# Fitting a nanobody to greasy helices and an acidic loop

An exposed hydrophobic patch offers a binder a chance to bury nonpolar surface, but charged neighbors complicate the job, because any charge pulled out of water needs a new partner. That was the problem posed by a DUF982 domain-containing protein from Rhizobium, where the site combined nonpolar helix faces with an acidic loop. All structures and binding effects here were computational predictions, not laboratory measurements.

The target sequence: MDWDATSAFTPVGLALRGQPAHRIVRTLGDAAYMLLKDWPSDDGEEYVTAVKACVDAISGEITPQQFWVAFLRAADEAGIAALTIVHR

The starting nanobody: QVQLVESGGGLVQAGGSLRLSCAASGFISSYARMYWYRQAPGKEREWVAAISSKSGSTRYADSVKGRFTISRDNAKNTVYLQMNSLKPEDTAVYYCNVLNVIGEGLVGAYWGQGTQVTVSA

In silico complex, binder last:
Amino acid sequence: MDWDATSAFTPVGLALRGQPAHRIVRTLGDAAYMLLKDWPSDDGEEYVTAVKACVDAISGEITPQQFWVAFLRAADEAGIAALTIVHR
Amino acid sequence: QVQLVESGGGLVQAGGSLRLSCAASGFISSYARMYWYRQAPGKEREWVAAISSKSGSTRYADSVKGRFTISRDNAKNTVYLQMNSLKPEDTAVYYCNVLNVIGEGLVGAYWGQGTQVTVSA
């Protein structure tokens, strides 16, 4: 089966404070889990927007790509570096 | 399975107040987030208020700031929305939502059936 990825979610590594290895985010569930459990702050404007986008994406109201954009903005707000994982 | 039941809606005149409740049953992780949303006829659902499970901090949509207050009773798994100085434009079905941690890398979103708020001029 070929999953054509015009809206594909490219995995990223996130550099969390106090962790020696990058946290790999591959799915909407991974990103949502981080927003809820591992985020350094839960009251930023971009954070609230990303949580709303997560709810909307799970509910089918927006695309995974739209959620991903919101997630990266929240990461930037929180000072979390995001690195695209390059396959070799 | 999480179930959410909203209550407290009704008909009120402009300038009046209502207090909405959202009672949750089933397993709710300590990391869950609870929100109030609303949807007016013919409009998209919009976010209204949020409360942080970690810090207890609150955030509001600009349209309700200073008039609405969200609060939570963790012992009862209940979230409240105190709505003061109501305006006709606040007329909508109000929903609570829970974004719950089900397991590692697994998150679910749950909605109540909503409670109608109608504000007459």

Residues are numbered sequentially along each chain, without an antibody numbering scheme. A script chose the edits, and each candidate was compared with its parent sequence, the best design up to that point.

## 1. R33W

R33W had a strongly favorable predicted effect on binding. In the binder's CDR1, Arg33 had touched target Leu36, formed a salt bridge with Asp42 and hydrogen-bonded to Tyr47. Tryptophan gave these up and lay against target Tyr47, Val48 and Val51. Covering that nonpolar patch with a broad ring was apparently worth more than the charge pair. This candidate became the parent sequence.

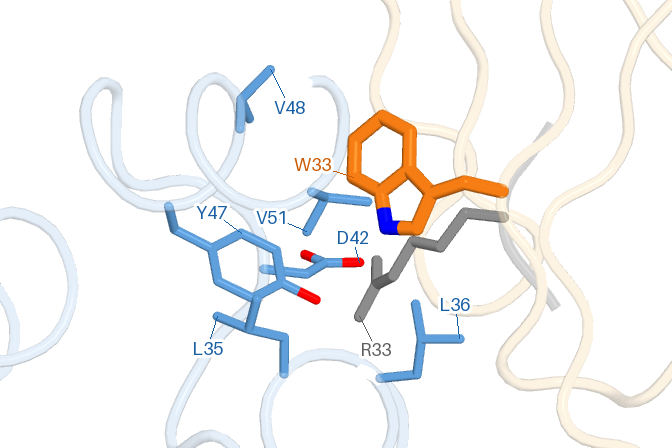
R33W near target Asp42, Tyr47, Val48 and Val51, with the old side chain gray, the new one orange and target residues blue. In every panel, a dashed line is a polar contact in that particular model; only those that persist from model to model count as bonds in the text.

## 2. Y35R/L99F

Y35R/L99F looked, frankly, like a big step backward in the models. Binder Tyr35 had rested on target Val55, and Leu99 in CDR3 on Leu36, Cys54 and Val55. After the edits, the complex could not be placed reliably. A charge beside nonpolar surface or an oversized ring could each have been responsible.

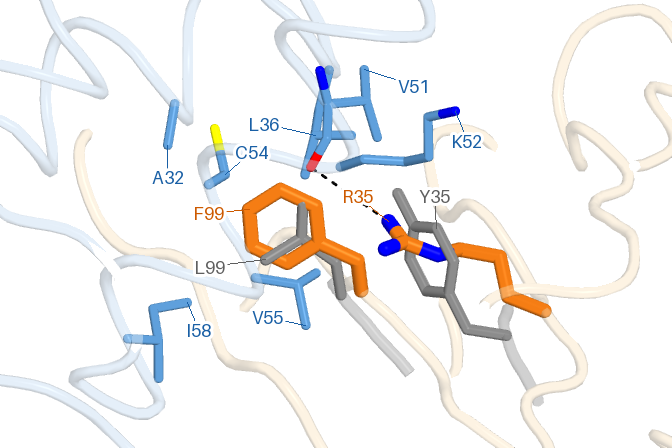
Y35R/L99F with target Leu36, Cys54 and Val55.

## 3. Y31F/V101P

Y31F/V101P was expected to bind on par with the parent sequence, which was kept. Binder Phe31 met target Leu36 and Lys37 as tyrosine had, suggesting the hydroxyl mattered little. Pro101 kept valine's contacts with target Tyr33 and Leu36 and added Lys37, to no evident benefit.

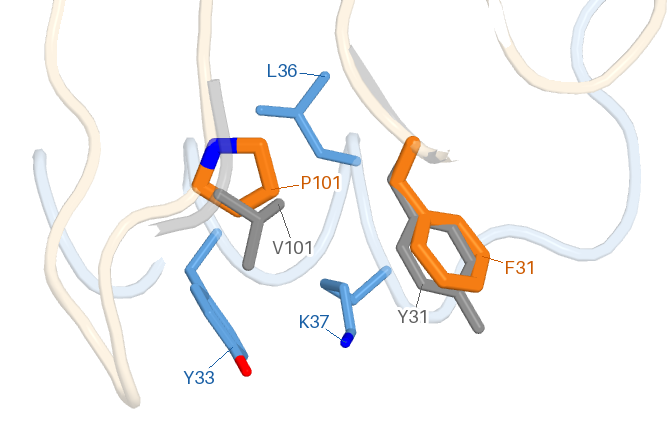
Y31F/V101P with target Tyr33, Leu36 and Lys37.

## 4. E104I

Calculations indicated that E104I was roughly neutral toward complex formation. The CDR3 glutamate had only grazed target Tyr33, whereas isoleucine settled against it. The extra contact may have been too exposed to count for much, and the edit was not adopted.

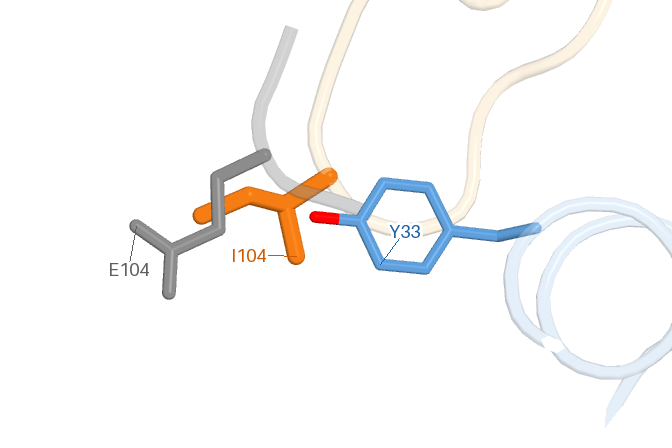
E104I beside target Tyr33.

## 5. Y31K/Y35N/Y110L

For Y31K/Y35N/Y110L, the computed verdict was a loss. Binder Lys31 kept target Leu36, traded Lys37 for Trp39 and Asp42, and made a backbone hydrogen bond to Tyr47. Asn35 lost tyrosine's hold on target Val55, and Leu110 lost a faint contact with the target's N-terminus. Binder Trp33 also left Val51 for the acidic loop, while binder Ser55 lost a hydrogen bond to Asp42. Weaker nonpolar packing was a plausible cause, though no single edit could be blamed.

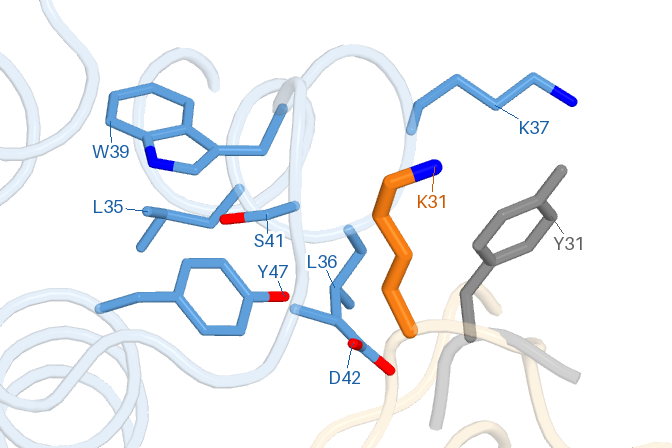
Y31K, with the old binder laid onto the new pose, near target Leu36, Lys37, Trp39 and Asp42.

## 6. L99E

The predicted effect of L99E was strongly unfavorable. Leucine had nestled among target Leu36, Cys54 and Val55, and with glutamate no dependable binding arrangement emerged. A carboxylate there would probably have to shed its water with no positive charge to compensate.

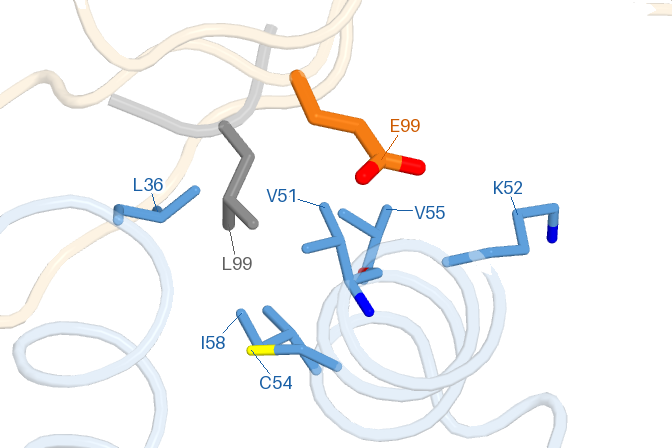
L99E with target Leu36, Cys54 and Val55.

## 7. G105P/Y110F

G105P/Y110F looked like a modelled step backward. Binder Gly105 had brushed target Gly29 and Tyr33, and proline pressed more fully on Tyr33. Phe110 lost tyrosine's marginal contact with target Met1 and Asp2. These small shifts did not explain the result, although proline may have constrained CDR3 awkwardly.

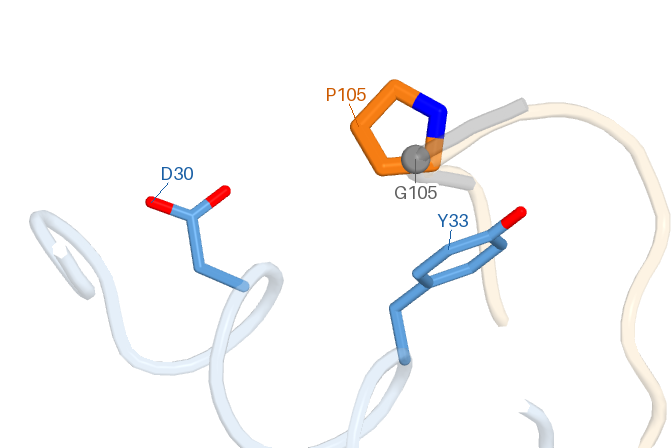
G105P near target Asp30 and Tyr33.

## 8. L99V

L99V was expected to bind far more weakly than the parent sequence. Valine still touched target Leu36 and Val55 but no longer reached Cys54. Binder Trp33 gained a hydrogen bond to target Tyr47, and binder Glu44 moved away from the like-charged target Glu61, yet neither rescued the candidate. Being hydrophobic was not enough at position 99, where leucine's reach seemed to matter too.

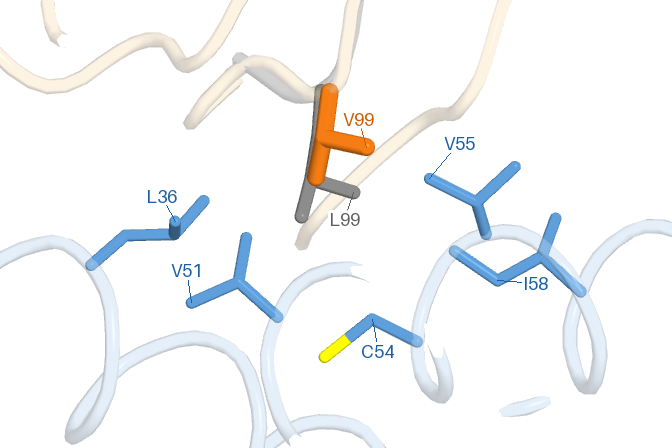
L99V with target Leu36, Cys54 and Val55.

## 9. I102V/A109L

In the calculations, I102V/A109L favored complex formation. Binder Ala109 had touched target Ile58 and shared a backbone hydrogen bond with Met1. Leucine lost that bond but spanned both Val55 and Ile58, plausibly extending the buried nonpolar surface. Val102 gave up a slight contact with target Asp2, and binder Trp33 gained a hydrogen bond to target Tyr47. Both edits entered the parent sequence.

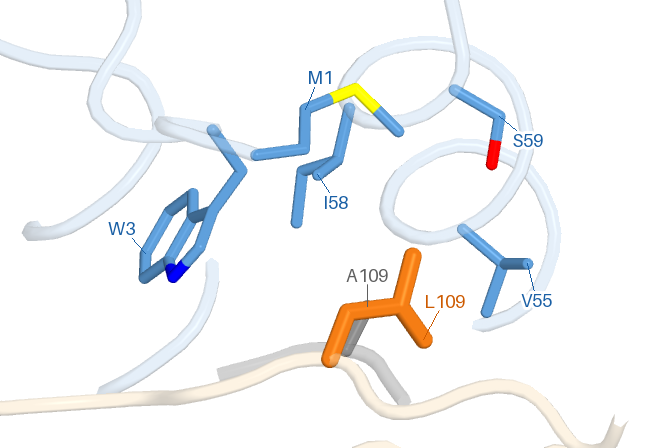
A109L with target Met1, Val55 and Ile58.

## 10. W33I/Y35L/G105K

W33I/Y35L/G105K came out as a predicted loss. Binder Ile33 touched target Leu36, Tyr47 and Val51, but lacked tryptophan's Val48 contact and hydrogen bond to Tyr47. Leu35 kept tyrosine's partners, target Lys52 and Val55, while Lys105 leaned on target Tyr33, which glycine had only skimmed. Binder Ser52 and Ser53 gained hydrogen bonds to target Asp42. Losing two aromatic rings may have outweighed those additions, but the edits were not tested separately.

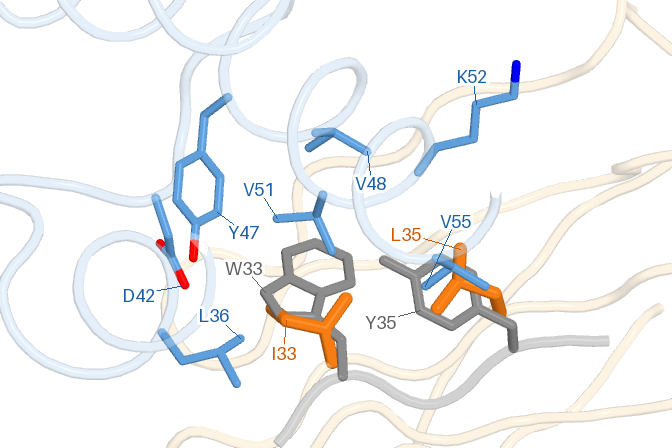
W33I/Y35L with target Tyr47, Val48, Val51, Lys52 and Val55.

## 11. Y35E/L109K

Y35E/L109K had a sharply unfavorable computed effect. Binder Glu35 scarcely reached target Lys52 and Val55, where tyrosine had sat firmly. Lys109 kept target Ile58 and hydrogen-bonded to Ser59, but let go of Val55. Binder Tyr37 also lost Val55, Leu99 lost Cys54, and Trp33 lost its hydrogen bond to Tyr47. Despite new CDR2 contacts with target Asp42, the two charges appeared to loosen the hydrophobic center.

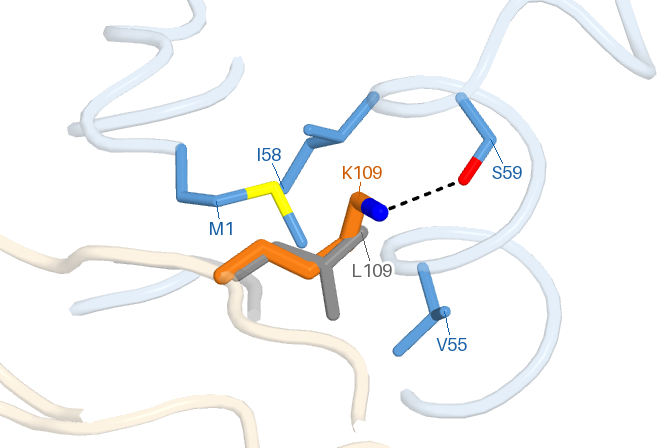
L109K with target Val55, Ile58 and Ser59.

## 12. S57N/N100T/L106E

S57N/N100T/L106E looked like a predicted improvement. In CDR2, Ser57 had hardly reached target Asp42. The longer asparagine hydrogen-bonded to both its side chain and backbone and rested against Asp43, a natural role for an amide beside an acidic loop. Binder positions 100 and 106 stayed at the fringes of target Leu36 and Tyr33, respectively. Asn57 offered the clearest explanation, but its contribution was not isolated, and all three edits were carried forward.

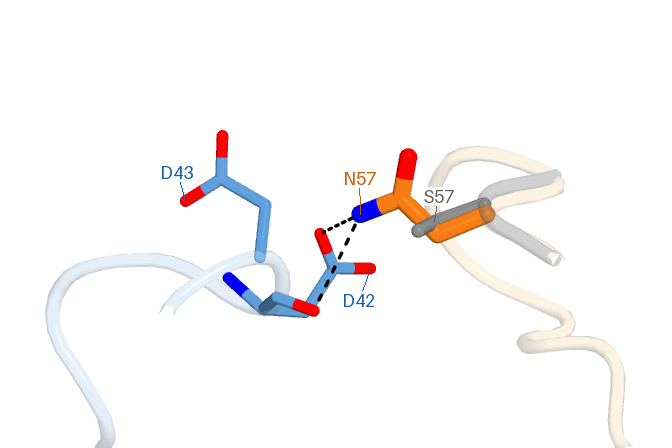
S57N beside target Asp42 and Asp43.

## 13. L109A

L109A was expected to weaken binding. Leucine had covered target Val55 and Ile58, whereas alanine only brushed Trp3 and Ile58. This single reversal supported the idea that the larger side chain had contributed to the gain in candidate 9, and Leu109 stayed.

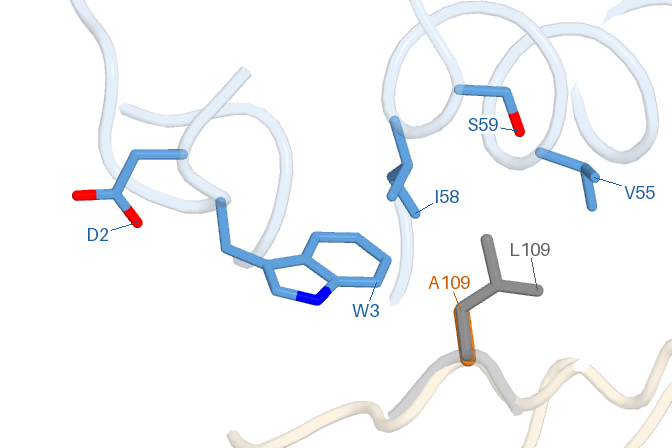
L109A with target Trp3, Val55 and Ile58.

## 14. M34L/N57T

Calculations put M34L/N57T about level with the parent sequence, which remained unchanged. Neither residue at binder position 34 made lasting contact with the target. Thr57 lost asparagine's bond to the backbone of target Asp42, but kept the side-chain hydrogen bond and the Asp43 contact. Binder Trp33 also came to touch Asp42. Either polar residue seemed able to serve at position 57.

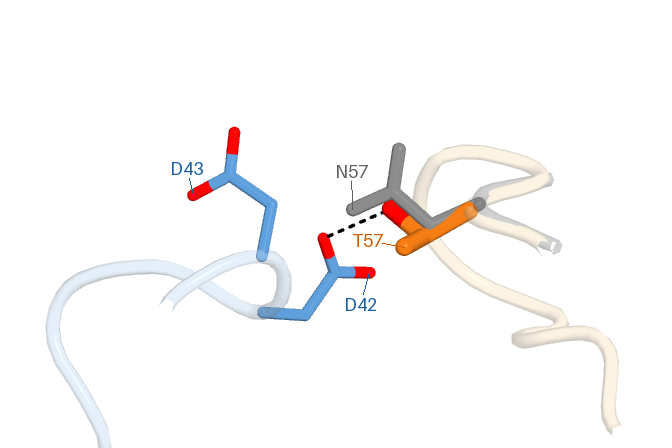
N57T beside target Asp42 and Asp43.

## 15. L99W/G105L

For L99W/G105L, the modelled verdict was a heavy loss. Binder Trp99 added target Ala32, Leu35 and Val51 to leucine's three partners, and Leu105 lay on target Tyr33 more fully than glycine had. However, binder Tyr35 lost target Lys52, and Trp111 lost Val55. The bulky ring may have pushed its neighbors off the helix, though G105L could have contributed.

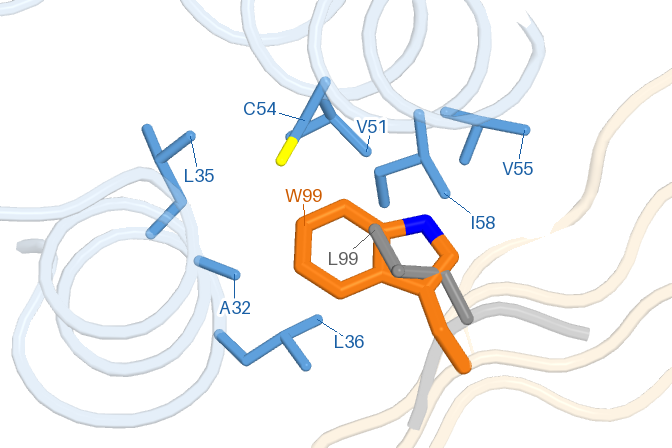
L99W with target Ala32, Leu35, Leu36, Val51, Cys54 and Val55.

## 16. Y31I/K54T/S55R

The predicted effect of Y31I/K54T/S55R was unfavorable. Binder Ile31 kept tyrosine's contacts with target Leu36 and Lys37, and Thr54 gained a hydrogen bond to Asp42, which lysine had only grazed. Arg55 touched Asp42 but lost both of serine's hydrogen bonds to it and formed no salt bridge. Those lost bonds were one possible cause among the three edits.

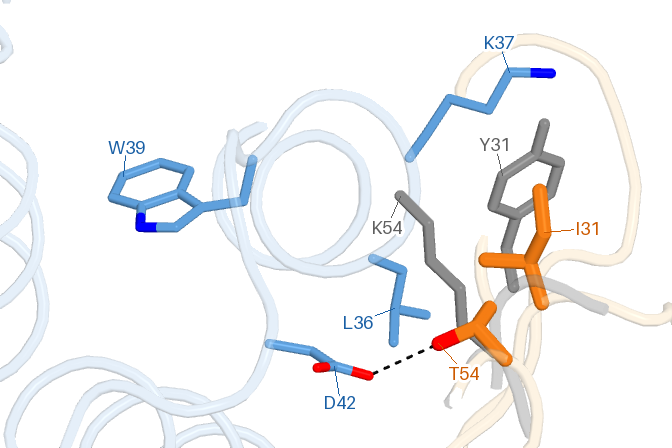
Y31I/K54T with target Leu36, Lys37, Trp39 and Asp42.

## What this target wants

The best design was candidate 12, carrying R33W/S57N/N100T/I102V/L106E/A109L. It was predicted to bind far better than the starting nanobody, with a confidently modelled interface.

Its sequence: QVQLVESGGGLVQAGGSLRLSCAASGFISSYAWMYWYRQAPGKEREWVAAISSKSGNTRYADSVKGRFTISRDNAKNTVYLQMNSLKPEDTAVYYCNVLTVVGEGEVGLYWGQGTQVTVSA

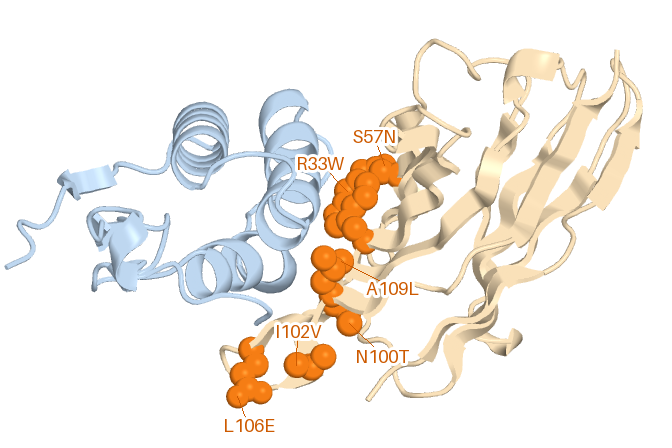
The whole final complex, with the target pale blue, the binder pale orange and side chains that differ from the start as orange spheres.

The predictions favored well-fitted hydrophobic side chains over the helices. Binder position 33 did best with tryptophan across target Tyr47, Val48 and Val51. Position 99 preferred leucine against target Leu36, Cys54 and Val55, as every candidate with a shorter, aromatic or charged replacement fared far worse. Position 109 did better with leucine bridging target Val55 and Ile58 than with alanine. Binder Tyr35, against target Lys52 and Val55, also seemed worth keeping, though it was only ever changed alongside other edits.

At the acidic loop, the models favored neutral hydrogen-bond donors, with binder Ser52, Ser55 and either asparagine or threonine at 57 engaging target Asp42. Charge pairs sat at the rim, joining binder Arg45 to target Glu61 and binder Arg59 to target Glu45, but were never varied.

The predictions argued against putting charges into the hydrophobic center, resizing binder Leu99, or chasing extra contact with target Tyr33, which never accompanied a computed gain.